Tuning a minibinder against a Caenorhabditis japonica AAA_12 domain

A tyrosine at the very end of the target chain is the most distinctive residue of this site, lying beside a stretch of hydrophobic strand and helix surface. The target is an AAA_12 domain-containing protein from Caenorhabditis japonica, possibly just one domain of it, and the binder is an 81-residue helical minibinder. All structures and binding outcomes here were computed, not measured.

Target sequence: MGLPDCHPVVVINHNFPHVIDGTSVLNQEEAQLALYYAKGLRKIRPDDSICILAFYKSTCTYIEENAPVKVRCSTVDGVQGREYDYTIVLTSRTSGAQTFLDDKKRINVAISRTKTACIIMGNVPYLRSAHTWNQLFNQLPRECFCAKY

Starting binder: MSREERKRAYAIAAVIIMLHYILVQYEKAGGLSEEVLERIRFAAEFMKKNNVSAEKAEELLRKGMSEYNYEPVLEEIRRLM

Modelled complex:
Amino acid sequence: MGLPDCHPVVVINHNFPHVIDGTSVLNQEEAQLALYYAKGLRKIRPDDSICILAFYKSTCTYIEENAPVKVRCSTVDGVQGREYDYTIVLTSRTSGAQTFLDDKKRINVAISRTKTACIIMGNVPYLRSAHTWNQLFNQLPRECFCAKY
Amino acid sequence: MSREERKRAYAIAAVIIMLHYILVQYEKAGGLSEEVLERIRFAAEFMKKNNVSAEKAEELLRKGMSEYNYEPVLEEIRRLM
């Protein structure tokens, strides 16, 4: 797994619990943190595009219900090559099976939709137990892991 | 955007996240605890490496984080830089 040369990555580690919502996953605290950072970015960059990219539909639905009008949300599967100045990627799941999250094509899509910076939110130890995520994180300099909630 | 412009935009985005996290920790601790000071030193080192000035950090704090009592954090950044 290679990082895009022109899409730098920042990682926000958290230990917020997810819940199962039908066949999907909701991480409400993660979503709230994403909205908070999106609001902060908007204040500093009033004209730049911002998209929150969720791996799980339930988390995306929560964001859509709460997002400010100038911030977009999509699932990784639904974004279809659209690009944004900033992306905030929500991995949401913090335990259990990783098959959906540990998909090279999905991960490549999620990290390549940004023109300026990609912010990944998730549980870093849990993601590192997944092969593709661990490979991605091993390519990042330590400075990319700049917050722990 | 050129490669150099993208590197700068990335560095600024990272600093935004670092400053916000520092302020959250500052409020949680009720001041400049050892953990908060460590986070400030980390951010200042990153800023030096990536040519992000203390003046830029002040701009970012004022524009995006004005609801926080950021002046003690900014003063520490200035002292380290």
């Amino acid at each position: 797994m290679g990082l895009p040369d022109c899409h730098p990555v920042v990682v926000i580690n958290h230990n917020f619990p997810h819940v199962i919502d039908g066949t999907s996953v909701l991480n409400q605290e993660e979503a709230q943190l994403a909205l908070y950072y999106a609001k902060g970015l908007r204040k500093i960059r009033p004209d730049d595009s911002i998209c929150i990219l969720a791996f799980y539909k339930s988390t995306c639905t929560y964001i859509e219900e709460n997002a400010p009008v100038k911030v977009r949300c999509s699932t990784v599967d639904g974004v279809q090559g659209r690009e944004y100045d900033y992306t905030i990627v929500l991995t949401s799941r913090t335990s259990g099976a990783q098959t959906f999250l540990d998909d090279k094509k999905r991960i490549n899509v999620a990290i390549s939709r940004t023109k300026t910076a990609c912010i990944i939110m998730g549980n870093v130890p849990y993601l590192r137990s997944a092969h593709t995520w661990n490979q991605l994180f091993n390519q990042l300099p330590r400075e990319c892991f700049c917050a722990k909630y | 955007m050129s490669r150099e412009e993208r590197k700068r935009a990335y560095a600024i985005a990272a600093v935004i996240i670092m400053l916000h996290y520092i302020l959250v920790q500052y409020e949680k601790a009720g001041g400049l605890s050892e953990e908060v000071l460590e986070r400030i030193r980390f951010a200042a080192e990153f800023m030096k490496k990536n040519n992000v000035s203390a003046e830029k950090a002040e701009e970012l704090l004022r524009k995006g984080m004005s609801e926080y009592n950021y002046e003690p954090v900014l003063e520490e950044i200035r002292r380290l830089m």

In the starting model, the binder's first helix lay across the site, with Y10 on the target's P8, V9 and V10, I17 among its hydrophobic side chains, and Y21 near its terminal Y149. The second helix faced the target's E143, and the third reached its I44. Each mutant was made from the best design so far and compared with it.

The first mutant was Q25→H, at a first-helix position with no steady target contact. It was predicted to be severely damaging, and no reliable bound arrangement emerged. With no trustworthy structure to inspect, the contacts could not explain the loss. The glutamine stayed.

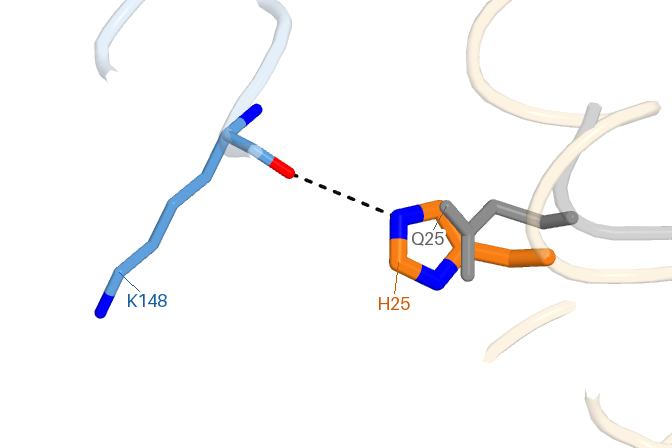
Binder change Q25→H near target K148, with the old side chain gray, the new one orange and target residues blue. The close-ups each come from a single predicted structure, whose polar contacts are dashed; the text follows the consensus of the predictions, so the two can differ.

Next came Y10→L/K49→Q. The binder's Y10 had rested on target P8, V9 and V10 and hydrogen-bonded to the V9 backbone, while K49 formed a salt bridge with target E143. The modelled interaction got much weaker. Leucine kept P8 and V10 but lost the hydrogen bond, and glutamine only grazed E143. Removing a hydroxyl and removing a charge could each have been costly, and this pair could not separate them. Neither change was kept.

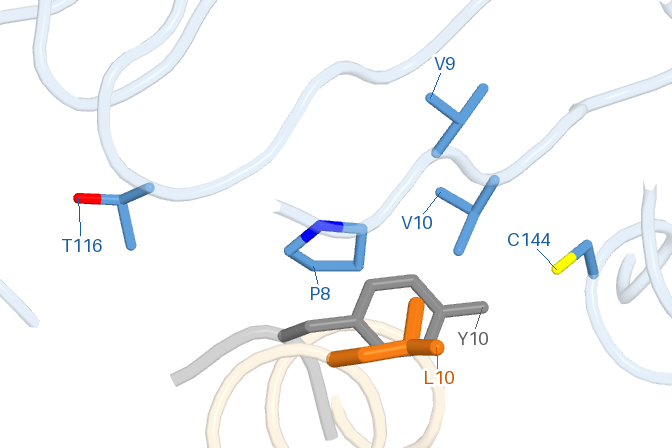
Binder change Y10→L with target P8, V9, V10, T116 and C144.

In Y21→S/R62→K, the binder's tyrosine had lain against target A147, K148 and Y149, hydrogen-bonding to the K148 backbone, whereas R62 had no regular partner. The pair was expected to enhance affinity greatly and became the best design so far. S21 still touched A147 and Y149, and its backbone hydrogen-bonded to Y149. K62 remained out of contact.

Elsewhere, binder R6 gained a hydrogen bond to target T116 and binder R39 reached target K148, although binder E67 lost its bond to target Y36. Perhaps the smaller residue at 21 let the helix settle better against the target's last strand, but neither change was tested alone.

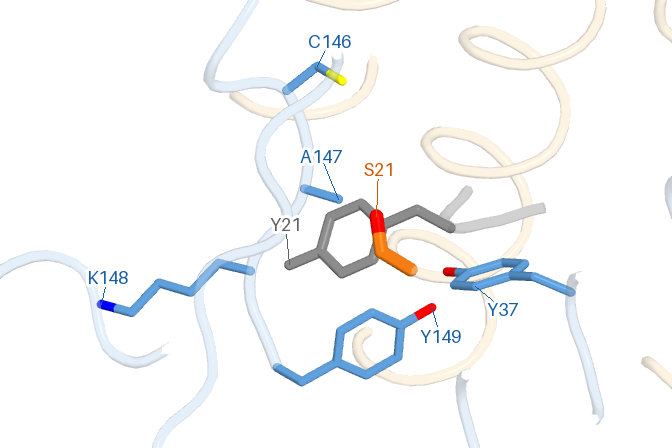
Binder change Y21→S with target Y37, C146, A147, K148 and Y149.

V24→T/F42→N altered two hydrophobic binder residues, V24 against target Y149 and F42 against target E143 and C146. This was predicted to destabilize the complex substantially and was discarded. Threonine still met Y149, but asparagine had no lasting contact, and binder R6 and R39 lost contacts too. Both new side chains are more polar and relatively poor helix formers, so the binder's own structure may have suffered.

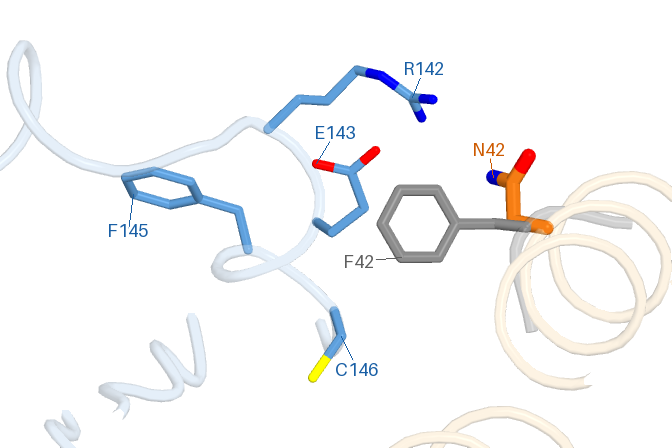
Binder change F42→N with target R142, E143, F145 and C146.

G64→L replaced a third-helix glycine that only brushed target Y36. The change was predicted to be advantageous and joined the best design so far. Leucine lay against target G40, K43 and I44, its backbone hydrogen-bonded to Y36, and binder E67 recovered its own bond to Y36. A glycine on a target helix leaves a shallow hollow, which the leucine probably covered. Leucine also suits a helix better than glycine does.

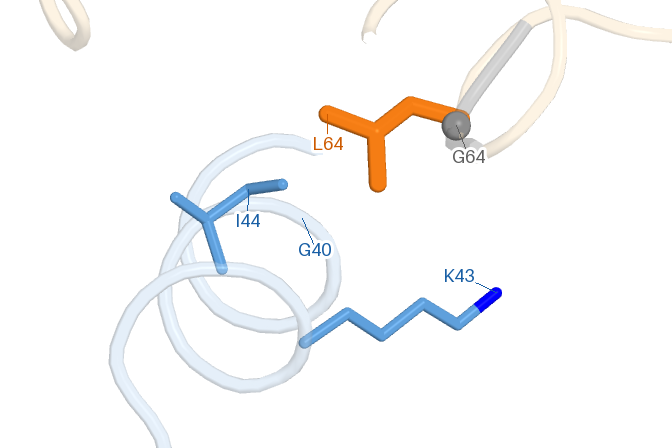
Binder change G64→L with target G40, K43 and I44.

R6→H changed a binder arginine that formed a salt bridge with target D85, hydrogen-bonded to T116 and leaned on the like-charged K115. It was predicted to be tolerated, with no gain, so arginine remained. Histidine lost the salt bridge but kept the T116 bond and added one to the K115 backbone. Giving up an attraction and a repulsion together may have roughly balanced out.

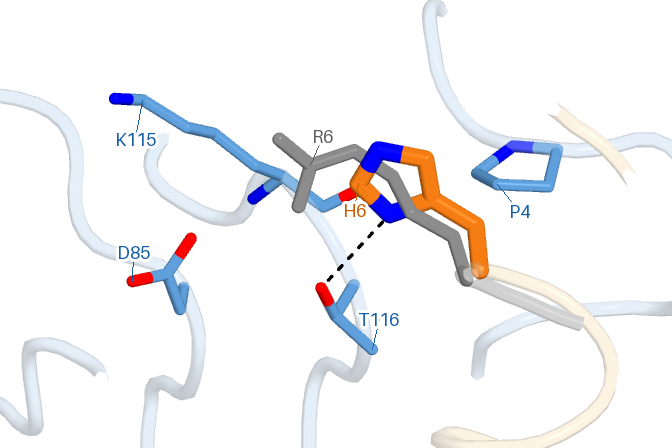
Binder change R6→H with target P4, D85, K115 and T116.

Then came H20→W/L64→F. The binder's H20 had sat among target Y36, Y37 and Y149, hydrogen-bonding to the last, and L64 covered target G40, K43 and I44. Together the changes were expected to reduce affinity sharply, and both were dropped. Tryptophan touched only Y36 and phenylalanine only G40, while binder R6 and Y10 lost polar contacts farther along. The added bulk may have levered the first helix out of position.

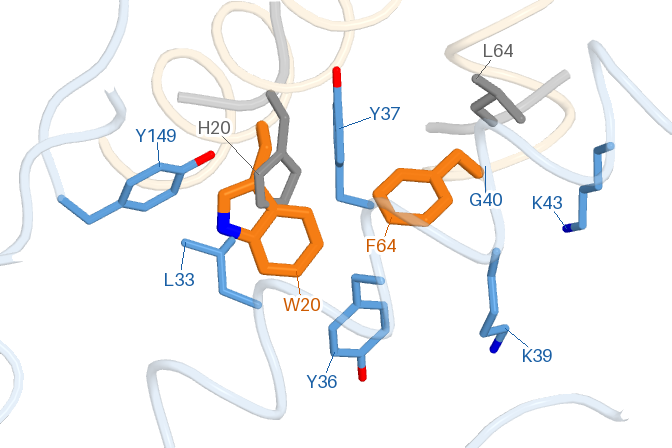
Binder changes H20→W/L64→F with target L33, Y36, Y37, K39, G40, K43 and Y149.

R39→K concerned a second-helix arginine that rested on target K148 despite their shared charge. The modelled interaction was about as strong as before, and the change was not adopted. Both the lysine and binder S21 hydrogen-bonded to the K148 backbone. The positive charge was conserved, which may be why little shifted overall.

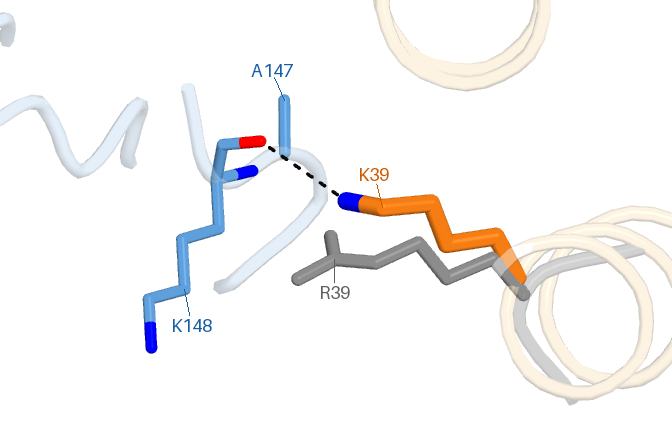
Binder change R39→K with target A147 and K148.

L64→F was also tried alone, again replacing the leucine over target G40, K43 and I44. It was predicted to be neutral, so leucine stayed. The ring lay against target Y36, Y37 and G40, and the backbone bond to Y36 survived. This patch apparently accepted either hydrophobic shape, which pointed to H20→W, alone or in combination, as the problem in the earlier pair.

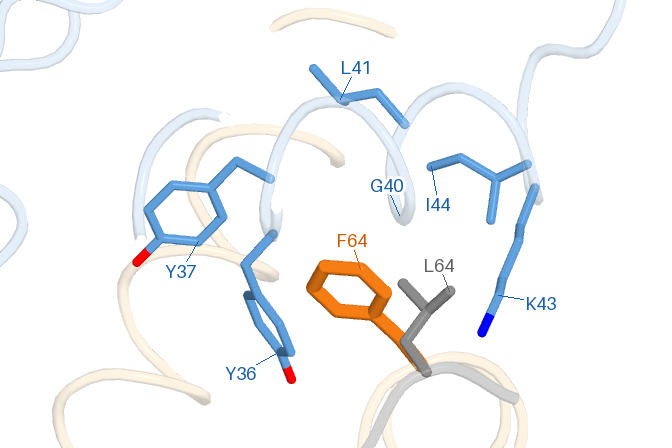
Binder change L64→F with target Y36, Y37, G40, L41, K43 and I44.

I16→L/F46→L involved two light contacts, binder I16 with target L41 and I44, and binder F46 with target E143. Predicted affinity was essentially unchanged, and the pair was set aside. L16 now met target Y37 and L46 sat against E143. Both positions remained hydrophobic, and their exact shape seemed to matter little.

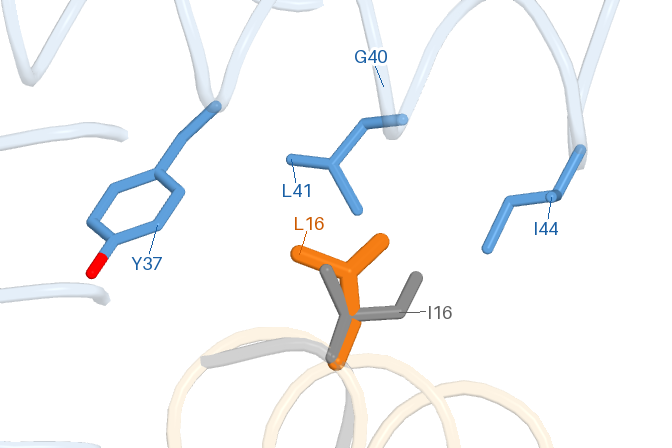
Binder change I16→L with target Y37, G40, L41 and I44.

F42→M replaced the binder ring resting on target E143. This was predicted to be tolerated but no better, and phenylalanine was retained. Methionine made no persistent target contact, so that contact looked dispensable. The loss with V24→T/F42→N therefore more likely came from polarity, helix stability or the change at 24.

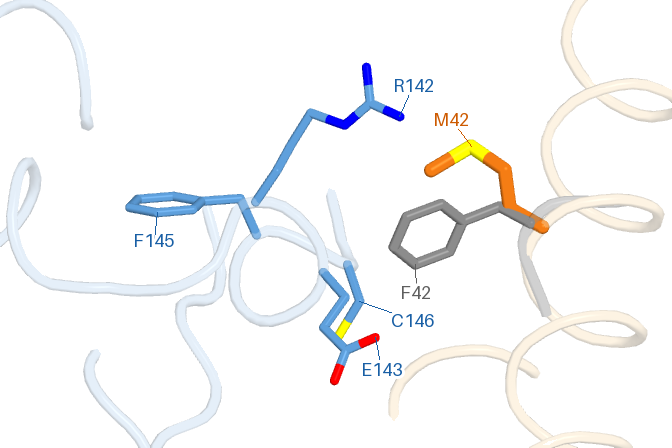
Binder change F42→M with target R142, E143, F145 and C146.

In I17→F/E67→D, the binder's isoleucine had nestled among target V10, I12, Y37 and I119, and its loop glutamate had hydrogen-bonded to target Y36. The modelled interaction became far weaker, and neither change was carried forward. Phenylalanine reached the same residues and added a backbone hydrogen bond to Y37, but the shorter aspartate lost Y36. Binder R6 also came away from target D85, K115 and T116. One plausible reading is that the ring was too large and displaced the helix.

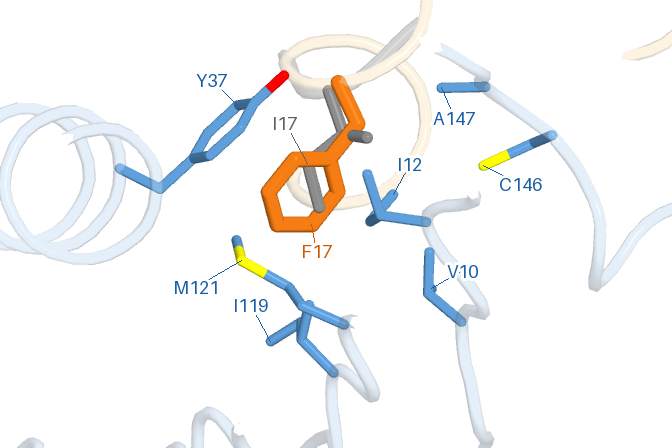
Binder change I17→F with target V10, I12, Y37, I119, M121, C146 and A147.

A13→P changed a first-helix alanine that lightly touched target L41 and Y86. It was predicted to be damaging and was left behind. Proline pressed more closely on both residues, yet binder R6 again lost its partners. Proline lacks the backbone NH needed for helical hydrogen bonding, so distortion of the helix probably outweighed the closer fit.

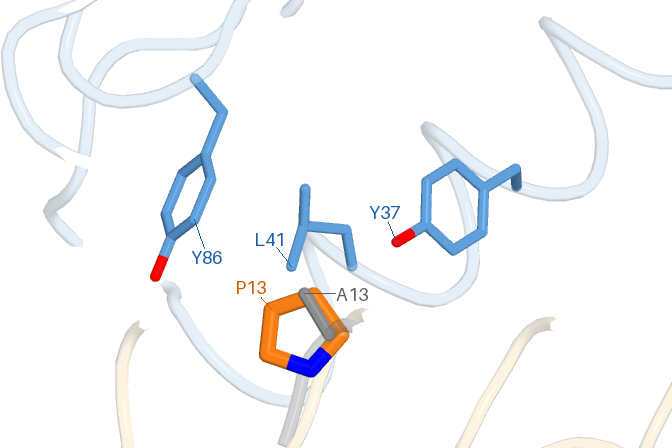
Binder change A13→P with target Y37, L41 and Y86.

L60→V/E67→F replaced the binder leucine against target I44 and the glutamate bonded to target Y36. No real change in affinity was expected, and the best design so far stood. Neither new residue held a target contact, although binder K49 gained packing on target E143. The E67 bond thus seemed optional, making I17→F the stronger suspect in I17→F/E67→D.

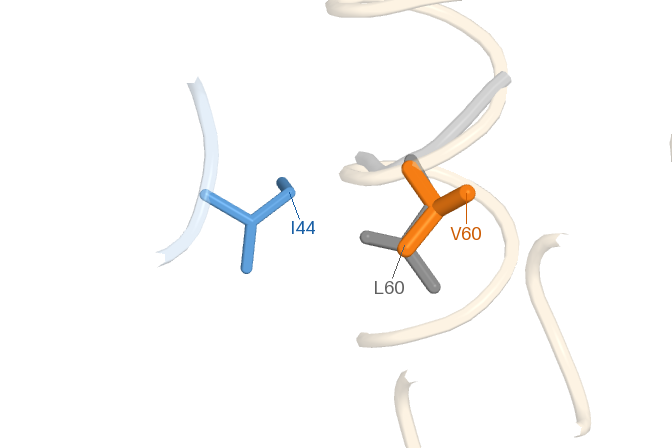
Binder change L60→V with target I44.

Y10→Q replaced the binder tyrosine that by now lay across target H7, P8, V9, V10 and A117, hydrogen-bonding to the H7 and V9 backbones. The change was predicted to destabilize the complex severely and was rejected. Glutamine touched P8 and bonded to the target's C6 backbone instead, while binder R6 lost its hold. Taken with the earlier leucine mutant, this suggested that the position needed both a broad ring and a well-placed hydroxyl.

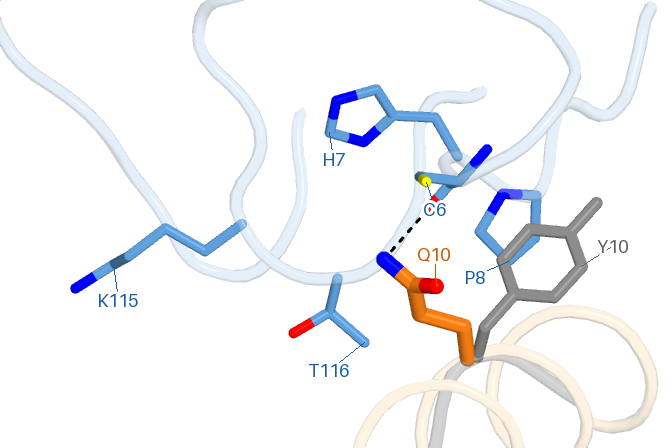
Binder change Y10→Q with target C6, H7, P8, K115 and T116, the old binder overlaid on the new pose.

A9→I enlarged a binder alanine that just reached target Y86 and T116. This was expected to reduce affinity, so alanine stayed. Isoleucine packed against target R45, Y86 and T116, but binder R6 lost its salt bridge to target D85, and binder Y10 left target A117. The branched side chain may have acted as a wedge, gaining contacts at its neighbours' expense.

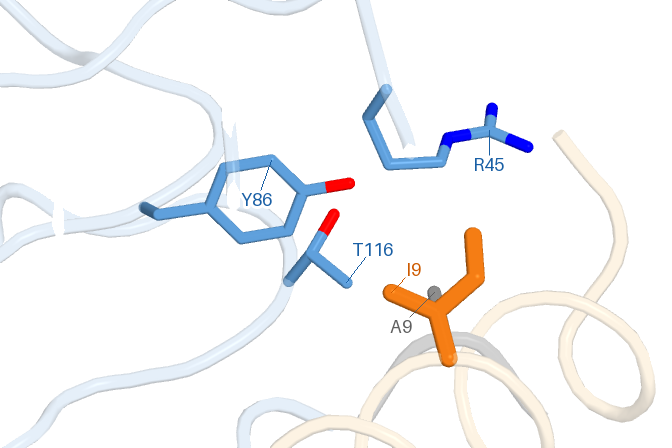
Binder change A9→I with target R45, Y86 and T116.

The best design overall carried Y21→S/R62→K/G64→L. It was predicted to bind far better than the starting design, with a confidently modelled interface.

Final binder: MSREERKRAYAIAAVIIMLHSILVQYEKAGGLSEEVLERIRFAAEFMKKNNVSAEKAEELLKKLMSEYNYEPVLEEIRRLM

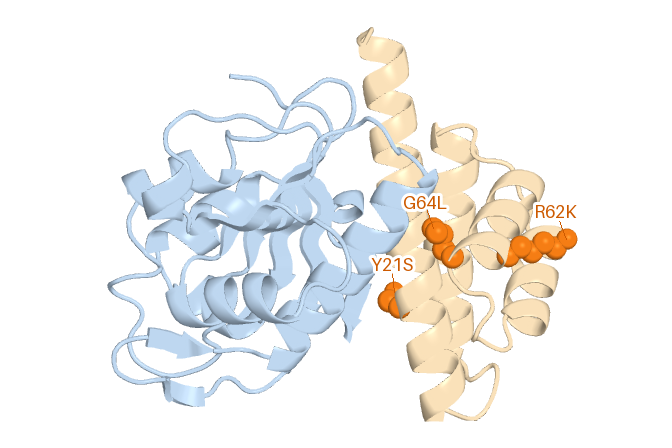
The final complex, with the target pale blue, the binder pale orange and side chains that differ from the start as orange spheres.

For this target, the predictions favor a closely seated first helix. On the binder, that means tyrosine at 10 against the target's H7 to V10 stretch, isoleucine at 17 among its hydrophobic side chains, and histidine at 20 between its tyrosines. They also favor a small serine at 21 beside target Y149, though that was only tested alongside R62→K, and leucine or phenylalanine at 64 over target G40. Binder positions 6, 16, 39, 42, 46, 60 and 67 allowed some substitution without gain.

The predictions argue against extra bulk at binder position 9 and probably at 17 and 20, proline at 13, loss of the tyrosine at 10, and making 24 and 42 polar together. Histidine at 25 was also disfavored, for unclear reasons. New local contacts were a poor guide when they came with the rest of the first helix losing its hold.